Client: What is the starting design, and how does it sit?

The target is a DUF4160 domain-containing protein from Cyanophyceae: MPLVLKDQKRNLYVYIYPNDHEPSHVHVFVGRKKSWDQGNIKISLGDNENAPEIIIVDPNIETKLIKEALLLIANNQDLLLEKWRSIHDKKEMDDGGSDG

The starting design is an 82-residue minibinder: MNLSSSSSSEEAAIIAFISYMITQYLKAKEKGKKFDEDTKKELKEALKKVKDKSILEKIKKKLKGKDWDEAAKEIEKLLEDS

The two are predicted to dock like this:
């Protein structure tokens, strides 16, 4: 499931897609994602040495929601990095079978 | 000791937001476009939360290059006009 975190009070929903590439990042939607063209905010998750950063903001997203999204991601950085790795490492390992 | 971790996350988010907004402001100015008033208001509010000089230095590092001096002047104007 690509939905990995939600903040219902702020109507923000965070998705990690299994087909997305490095750097580790999330898509933050206003409201649950319902369509392919729905506006969202792409935020890199950073790591132990780097804070989350904006990659891109779709048009017509209110500036205060950009701030709230960054707060949400930064407050949950460790959880989201764990979920990114679980999704993308599991996908790689299912294909690999390195013991053979 | 263990009180700083949530404060650290909020600080990181505010730094990222301010850095992004300054970058957007400079891009708009370069193209001759106005920076909208709601965006200015959000930037002012975020800057008021940044009371610590060390946070301002972190923002300065993220904005490396020629654009920081111009951005700093405009940010000071925004804070003084309010």
């Amino acid at each position: 499931m690509p939905l990995v975190l939600k903040d219902q009070k702020r109507n923000l929903y965070v998705y990690i897609y299994p087909n997305d590439h490095e750097p580790s990042h999330v898509h933050v939607f206003v409201g649950r994602k319902k369509s392919w063209d729905q506006g969202n905010i792409k935020i890199s998750l950073g790591d132990n040495e780097n804070a989350p950063e904006i990659i891109i903001v779709d048009p017509n997203i209110e500036t205060k929601l950009i701030k709230e999204a960054l707060l949400l991601i930064a407050n949950n950085q460790d959880l989201l990095l764990e979920k990114w790795r679980s999704i993308h490492d599991k996908k790689e390992m299912d294909d690999g079978g390195s013991d053979g | 000791m263990n009180l700083s971790s949530s404060s650290s996350s909020e600080e990181a988010a505010i730094i990222a937001f301010i850095s992004y907004m300054i970058t957007q402001y400079l891009k708009a100015k370069e193209k001759g476009k106005k920076f909208d008033e709601d965006t200015k208001k959000e930037l002012k509010e975020a800057l008021k939360k940044v009371k610590d000089k060390s946070i301002l230095e972190k923002i300065k590092k993220k904005l490396k290059g020629k654009d920081w001096d111009e951005a700093a002047k405009e940010i000071e104007k925004l804070l003084e006009d309010s």

Consultant: The structures and outcomes here are all predictions, with no measured affinities behind them. The binder's first helix lies along a target helix, with binder A13, A16 and F17 against target L70, and binder Y20 reaching target I54, V57 and I66. From the binder's second helix, T39 hydrogen-bonds to target T63, while E42 and E45 form salt bridges with target K67. Each mutant is built on the incumbent, the best design so far, and compared with it. Residues are the binder's unless called the target's.

Client: Does I59V favour binding or disfavour it?

Consultant: Neither, the prediction suggests, so the incumbent stays. Position 59, in the third helix, makes no lasting target contact with either side chain, so losing a methyl group probably goes unnoticed.

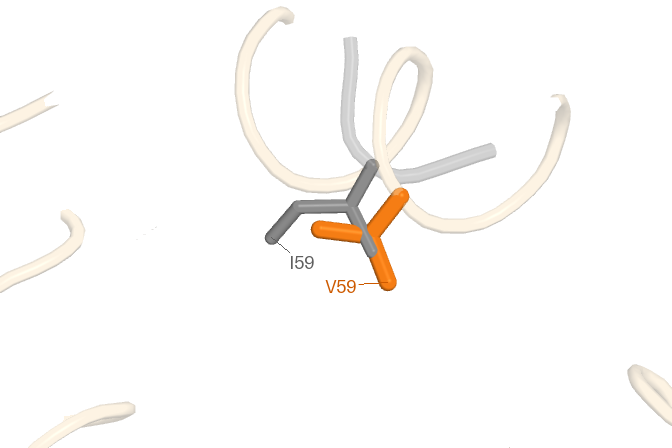
I59V, with no target residue near enough to draw; close-ups show old side chains in gray, new ones in orange and target residues in blue. Only one of the repeated predictions is pictured each time, with dashes for its possible hydrogen bonds; the description keeps to bonds found in a majority of the models.

Client: Would the Y20I mutant bind less well than the incumbent?

Consultant: Yes, far less well in the prediction. Tyrosine spans target I54, V57 and I66, whereas the mutant finds no reliable placement. Isoleucine is hydrophobic too, but probably too short and branched to cover that patch.

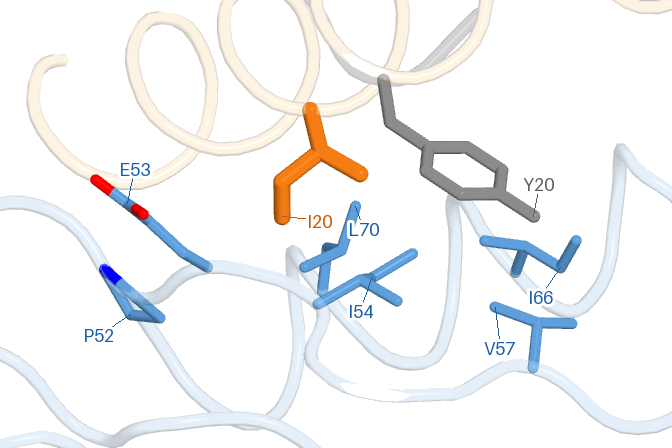
Y20I with target residues including I54, V57 and I66.

Client: Is binding impaired by F17L?

Consultant: Yes, it is predicted to be. Phenylalanine lies across target T63, I66, K67 and L70, and leucine keeps only the last two. E42 also loses its contact with target K64 and its salt bridge to target K67. The broad ring may help seat both binder helices.

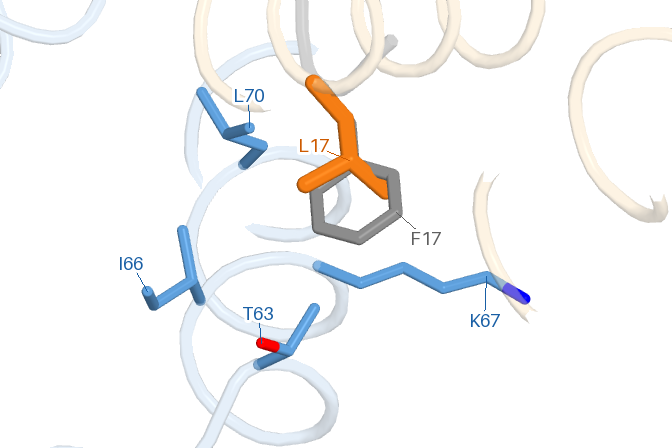
F17L with target T63, I66, K67 and L70.

Client: Does I14A+T39D+K62R+K73A favour binding or disfavour it?

Consultant: It favours predicted binding, and this mutant becomes the incumbent. In the third helix, K62 has a salt bridge with target E53; arginine instead rests against target A51 and E53 and hydrogen-bonds to the backbone of target A51 and P52. D39 keeps the hydrogen bond to target T63, and positions 14 and 73 stay off the interface. A12 gains target A51, while F17 loses target I66. Arginine's several hydrogen-bond donors may suit that loop, but no single change can take the credit.

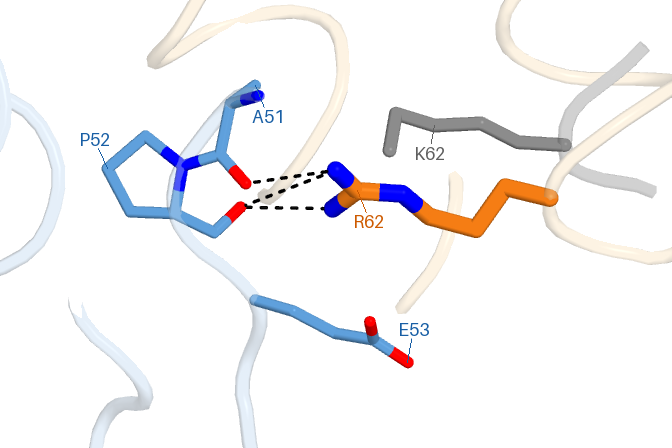
K62R with target A51, P52 and E53.

Client: Would the S9A mutant bind less well than this incumbent?

Consultant: No, it is expected to bind about as well, and S9 stays. Serine, in the first helix, hydrogen-bonds to target N75 and the backbone of target A74. Alanine cannot, yet still nestles against both, so those bonds seem to add little.

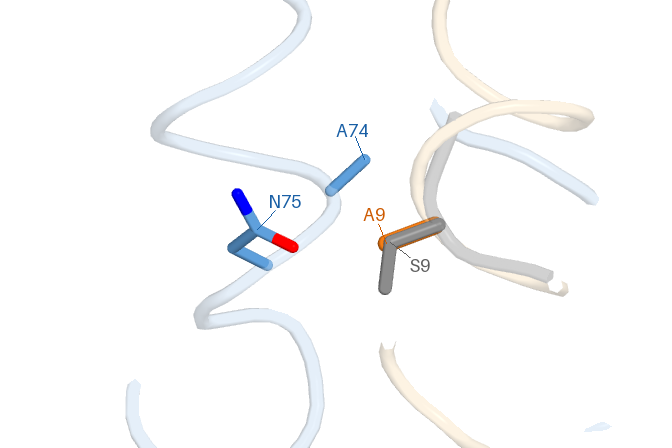
S9A with target A74 and N75.

Client: Is binding impaired by A12E+A16Y+D39L+E42D?

Consultant: Yes, severely, as modelled, and no dependable arrangement emerges. In the incumbent, A12 and A16 fit against target A51 and L70, D39 bonds to target T63, and E42 pairs with target K67. Larger residues could crowd the first two sites, leucine's side chain cannot hydrogen-bond, and aspartate has less reach than glutamate. Which matters most is unresolved.

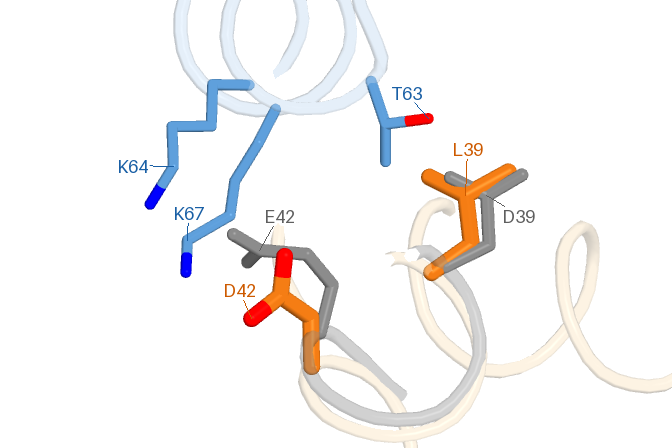
E42D and D39L laid onto the incumbent's pose, with target T63, K64 and K67.

Client: Does E45R favour binding or disfavour it?

Consultant: Neither, by the prediction, so it is not kept. The starting design's salt bridge from E45 to target K67 does not persist in this incumbent, and arginine finds no partner either. That may be why reversing the charge is tolerated.

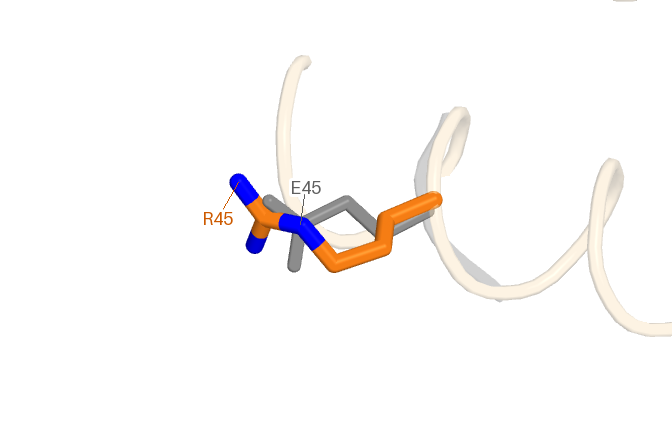
E45R, with no target residue close enough to show.

Client: Would the A16R mutant bind less well than the incumbent?

Consultant: No, about as well in the model, so the incumbent stands. Alanine touches target L70, whereas arginine forms a salt bridge with target E53. E10 gains contacts with target L71 and N75, but S9, A12 and F17 lose their packing against target N75, A51 and L70 respectively. The gains and losses plausibly cancel.

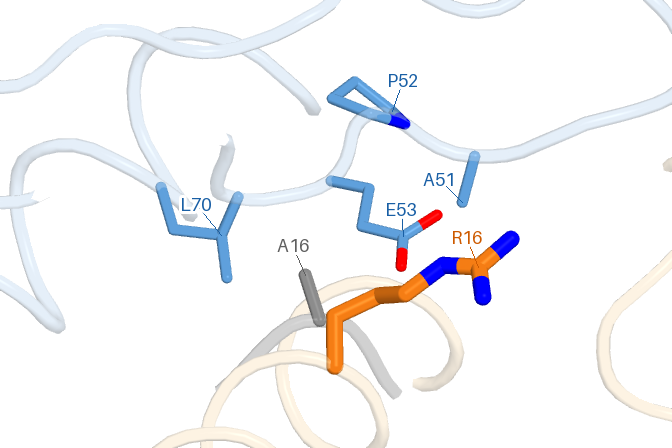
A16R with target A51, P52, E53 and L70.

Client: Is binding impaired by S19K?

Consultant: Not at all; predicted binding is enhanced, and this is the new incumbent. Serine, in the first helix, has no stable target contact, and lysine only grazes target E53. F17 regains target I66, while S9 and R62 each lose a hydrogen bond and A12 loosens from target A51. A positive charge near the target's glutamate may help, though the contacts do not clearly explain the gain.

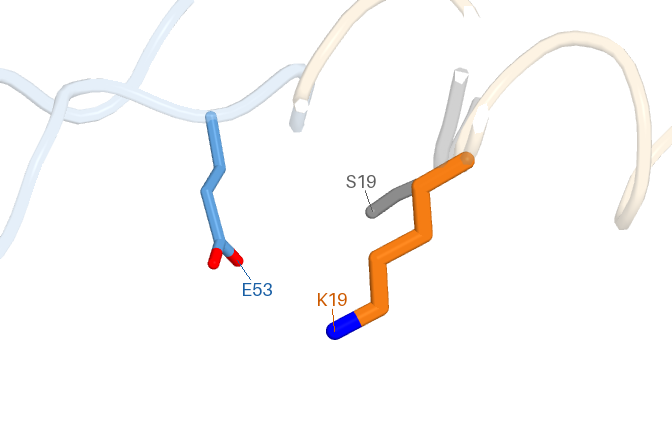
S19K with target E53.

Client: Does A13S+A16T+Y20F+E42P favour binding or disfavour it?

Consultant: It strongly disfavours predicted binding, leaving the binder without a convincing position. Serine puts a polar group where A13 meets target L70 and L71, and threonine adds a branch where A16 meets target L70. Phenylalanine removes Y20's hydroxyl. Proline gives up E42's salt bridge and may distort the second helix. Any of these could contribute.

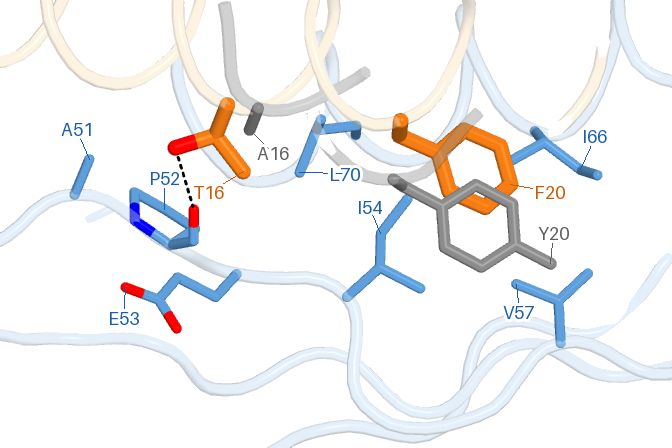
Y20F and A16T with target residues including I54, V57, I66 and L70.

Client: Would the S9A+E45K+W68K+D69E mutant bind less well than the incumbent?

Consultant: Yes, less well, as computed. A9 loses the hydrogen bond to target A74, but S9A alone was neutral earlier. E45 only brushes target K67, and lysine brings a like charge close to it. Repulsion is possible, although arginine, which made no such approach, was tolerated. Positions 68 and 69 lie off the interface in the fourth helix, where losing tryptophan might affect the fold. K19 gains a salt bridge with target E53, without rescuing the mutant.

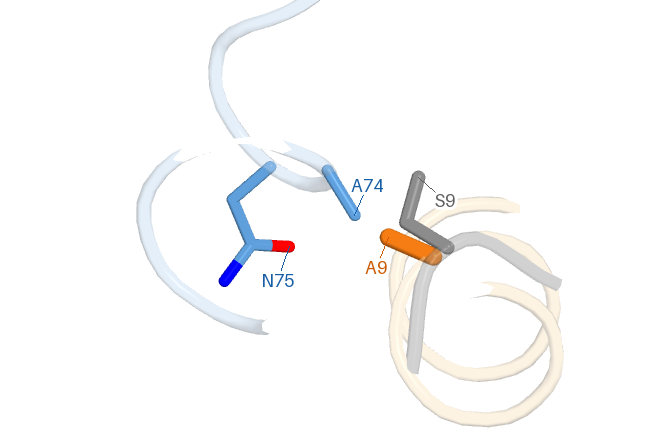
S9A with target A74 and N75.

Client: Is binding impaired by Y20M?

Consultant: Yes, the prediction is a large loss. Methionine keeps target I54 and I66 but misses target V57, and a new salt bridge between K19 and target E53 does not compensate. Taken with Y20I, this suggests the patch needs the breadth of tyrosine's ring, beyond simple hydrophobicity.

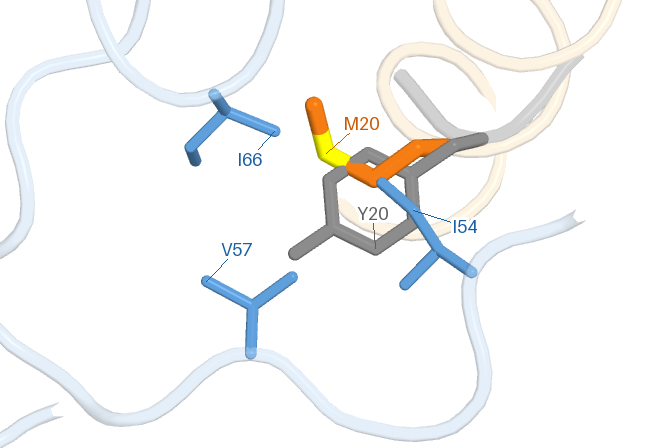
Y20M with target I54, V57 and I66.

Client: Does A12L+A16E+F17V+Y20W favour binding or disfavour it?

Consultant: It heavily disfavours binding in the model, and the complex has no trustworthy arrangement. Valine is much smaller than F17, and tryptophan may be too bulky for Y20's site. Leucine adds bulk where A12 skims target A51, and glutamate at 16 could repel target E53. Altering both aromatic residues is a likely cause, but the changes cannot be separated.

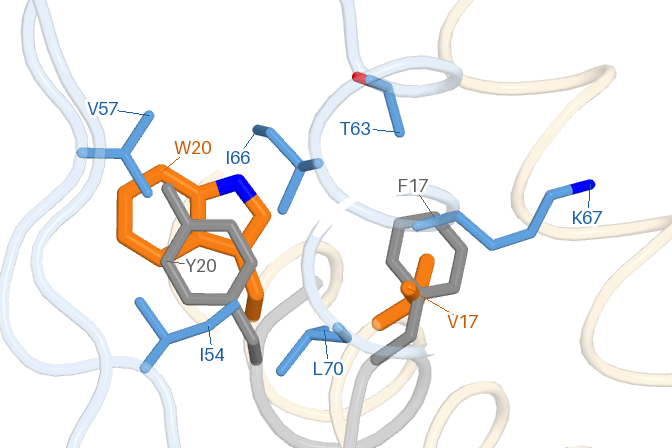
Y20W and F17V with target I54, V57, T63, I66, K67 and L70.

Client: Would the E10F mutant bind less well than the incumbent?

Consultant: Yes, it is expected to. Glutamate, early in the first helix, lies against target L71, while phenylalanine scarcely reaches it. A ring might seem a natural partner for leucine, but the flexible glutamate apparently fits this spot better.

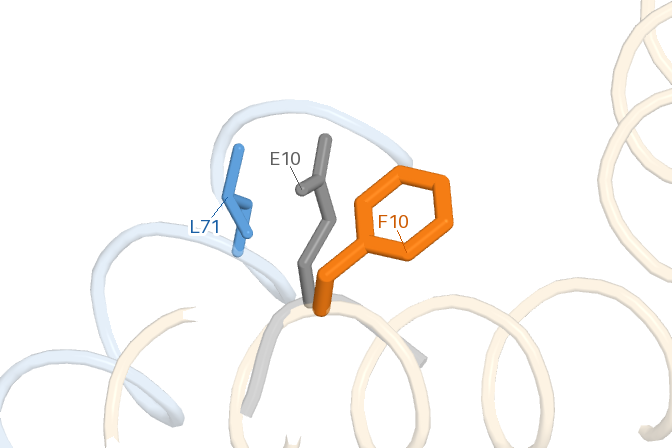
E10F with target L71.

Client: Is binding impaired by K48R?

Consultant: Yes, according to the prediction. Neither side chain at this second-helix position holds a contact with the target, and the charge is unchanged, so the contacts leave the loss unexplained.

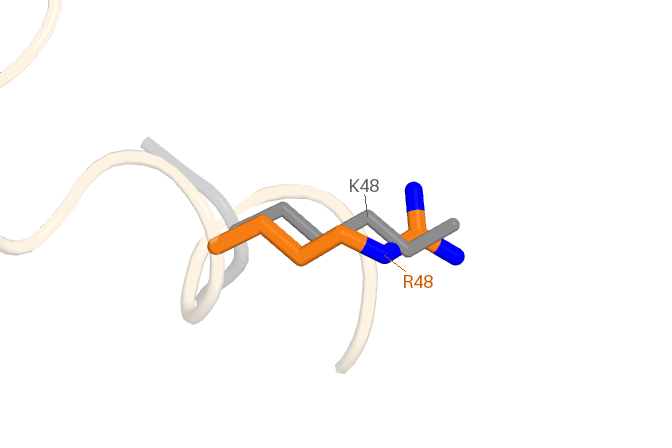
K48R, with no target residue near enough to appear.

Client: Does A16Q favour binding or disfavour it?

Consultant: It favours computed binding, and the mutant becomes the incumbent. Position 16 moves from touching target L70 to lying against target E53, and F17 also loses target L70. Glutamine is long, polar and good at forming helices, which may suit this edge. Arginine also reached target E53 in an earlier incumbent without a gain, so that contact alone may not be the reason.

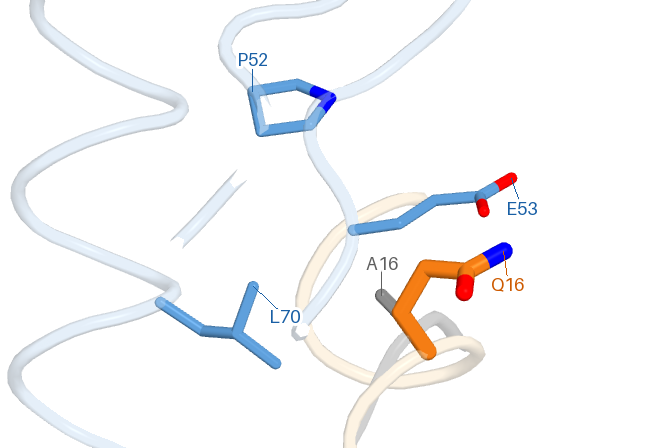
A16Q with target P52, E53 and L70.

Client: Where does that leave the design?

Consultant: That mutant is the best overall, carrying I14A+A16Q+S19K+T39D+K62R+K73A. It is predicted to bind far better than the starting design, with a confidently modelled interface.

Its sequence is: MNLSSSSSSEEAAAIQFIKYMITQYLKAKEKGKKFDEDDKKELKEALKKVKDKSILEKIKKRLKGKDWDEAAAEIEKLLEDS

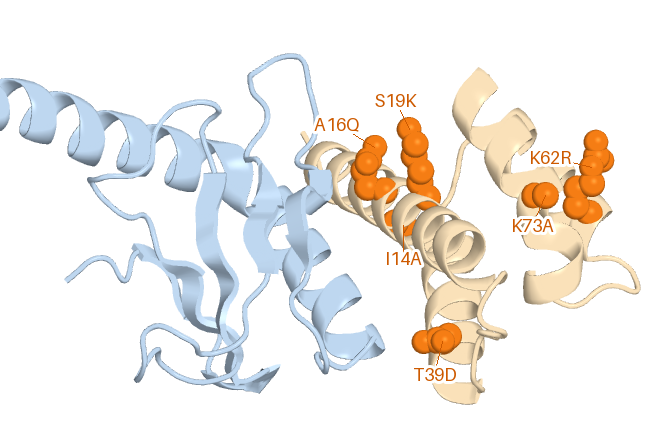
The whole final complex, with the target pale blue, the binder pale orange and side chains that differ from the start as orange spheres.

Client: What does this target want from a binder?

Consultant: The predictions favour two aromatic anchors on the first helix: Y20 over target I54, V57 and I66, and F17 across target T63, I66 and K67. Around them, the small A13 fits against target L70 and L71, M21 meets target T63, and E10 lies on target L71 and hydrogen-bonds to target N75. Beside target A74, either serine or alanine serves at position 9.

On the second helix, the best design uses D39 to hydrogen-bond to target T63, E42 to pair with target K67, and K49 to rest on target L71, though none is tested alone. Near target E53, the predictions favour long polar side chains, glutamine at 16 and lysine at 19. R62 comes with an improved group of changes, but has no lasting contact in the final model.

They argue against the non-aromatic replacements tried at 17 and 20, phenylalanine at 10, arginine at 48, and possibly lysine at 45. An added salt bridge to target E53 brings no assured gain, so preserve the aromatic packing first and adjust the polar edge around it.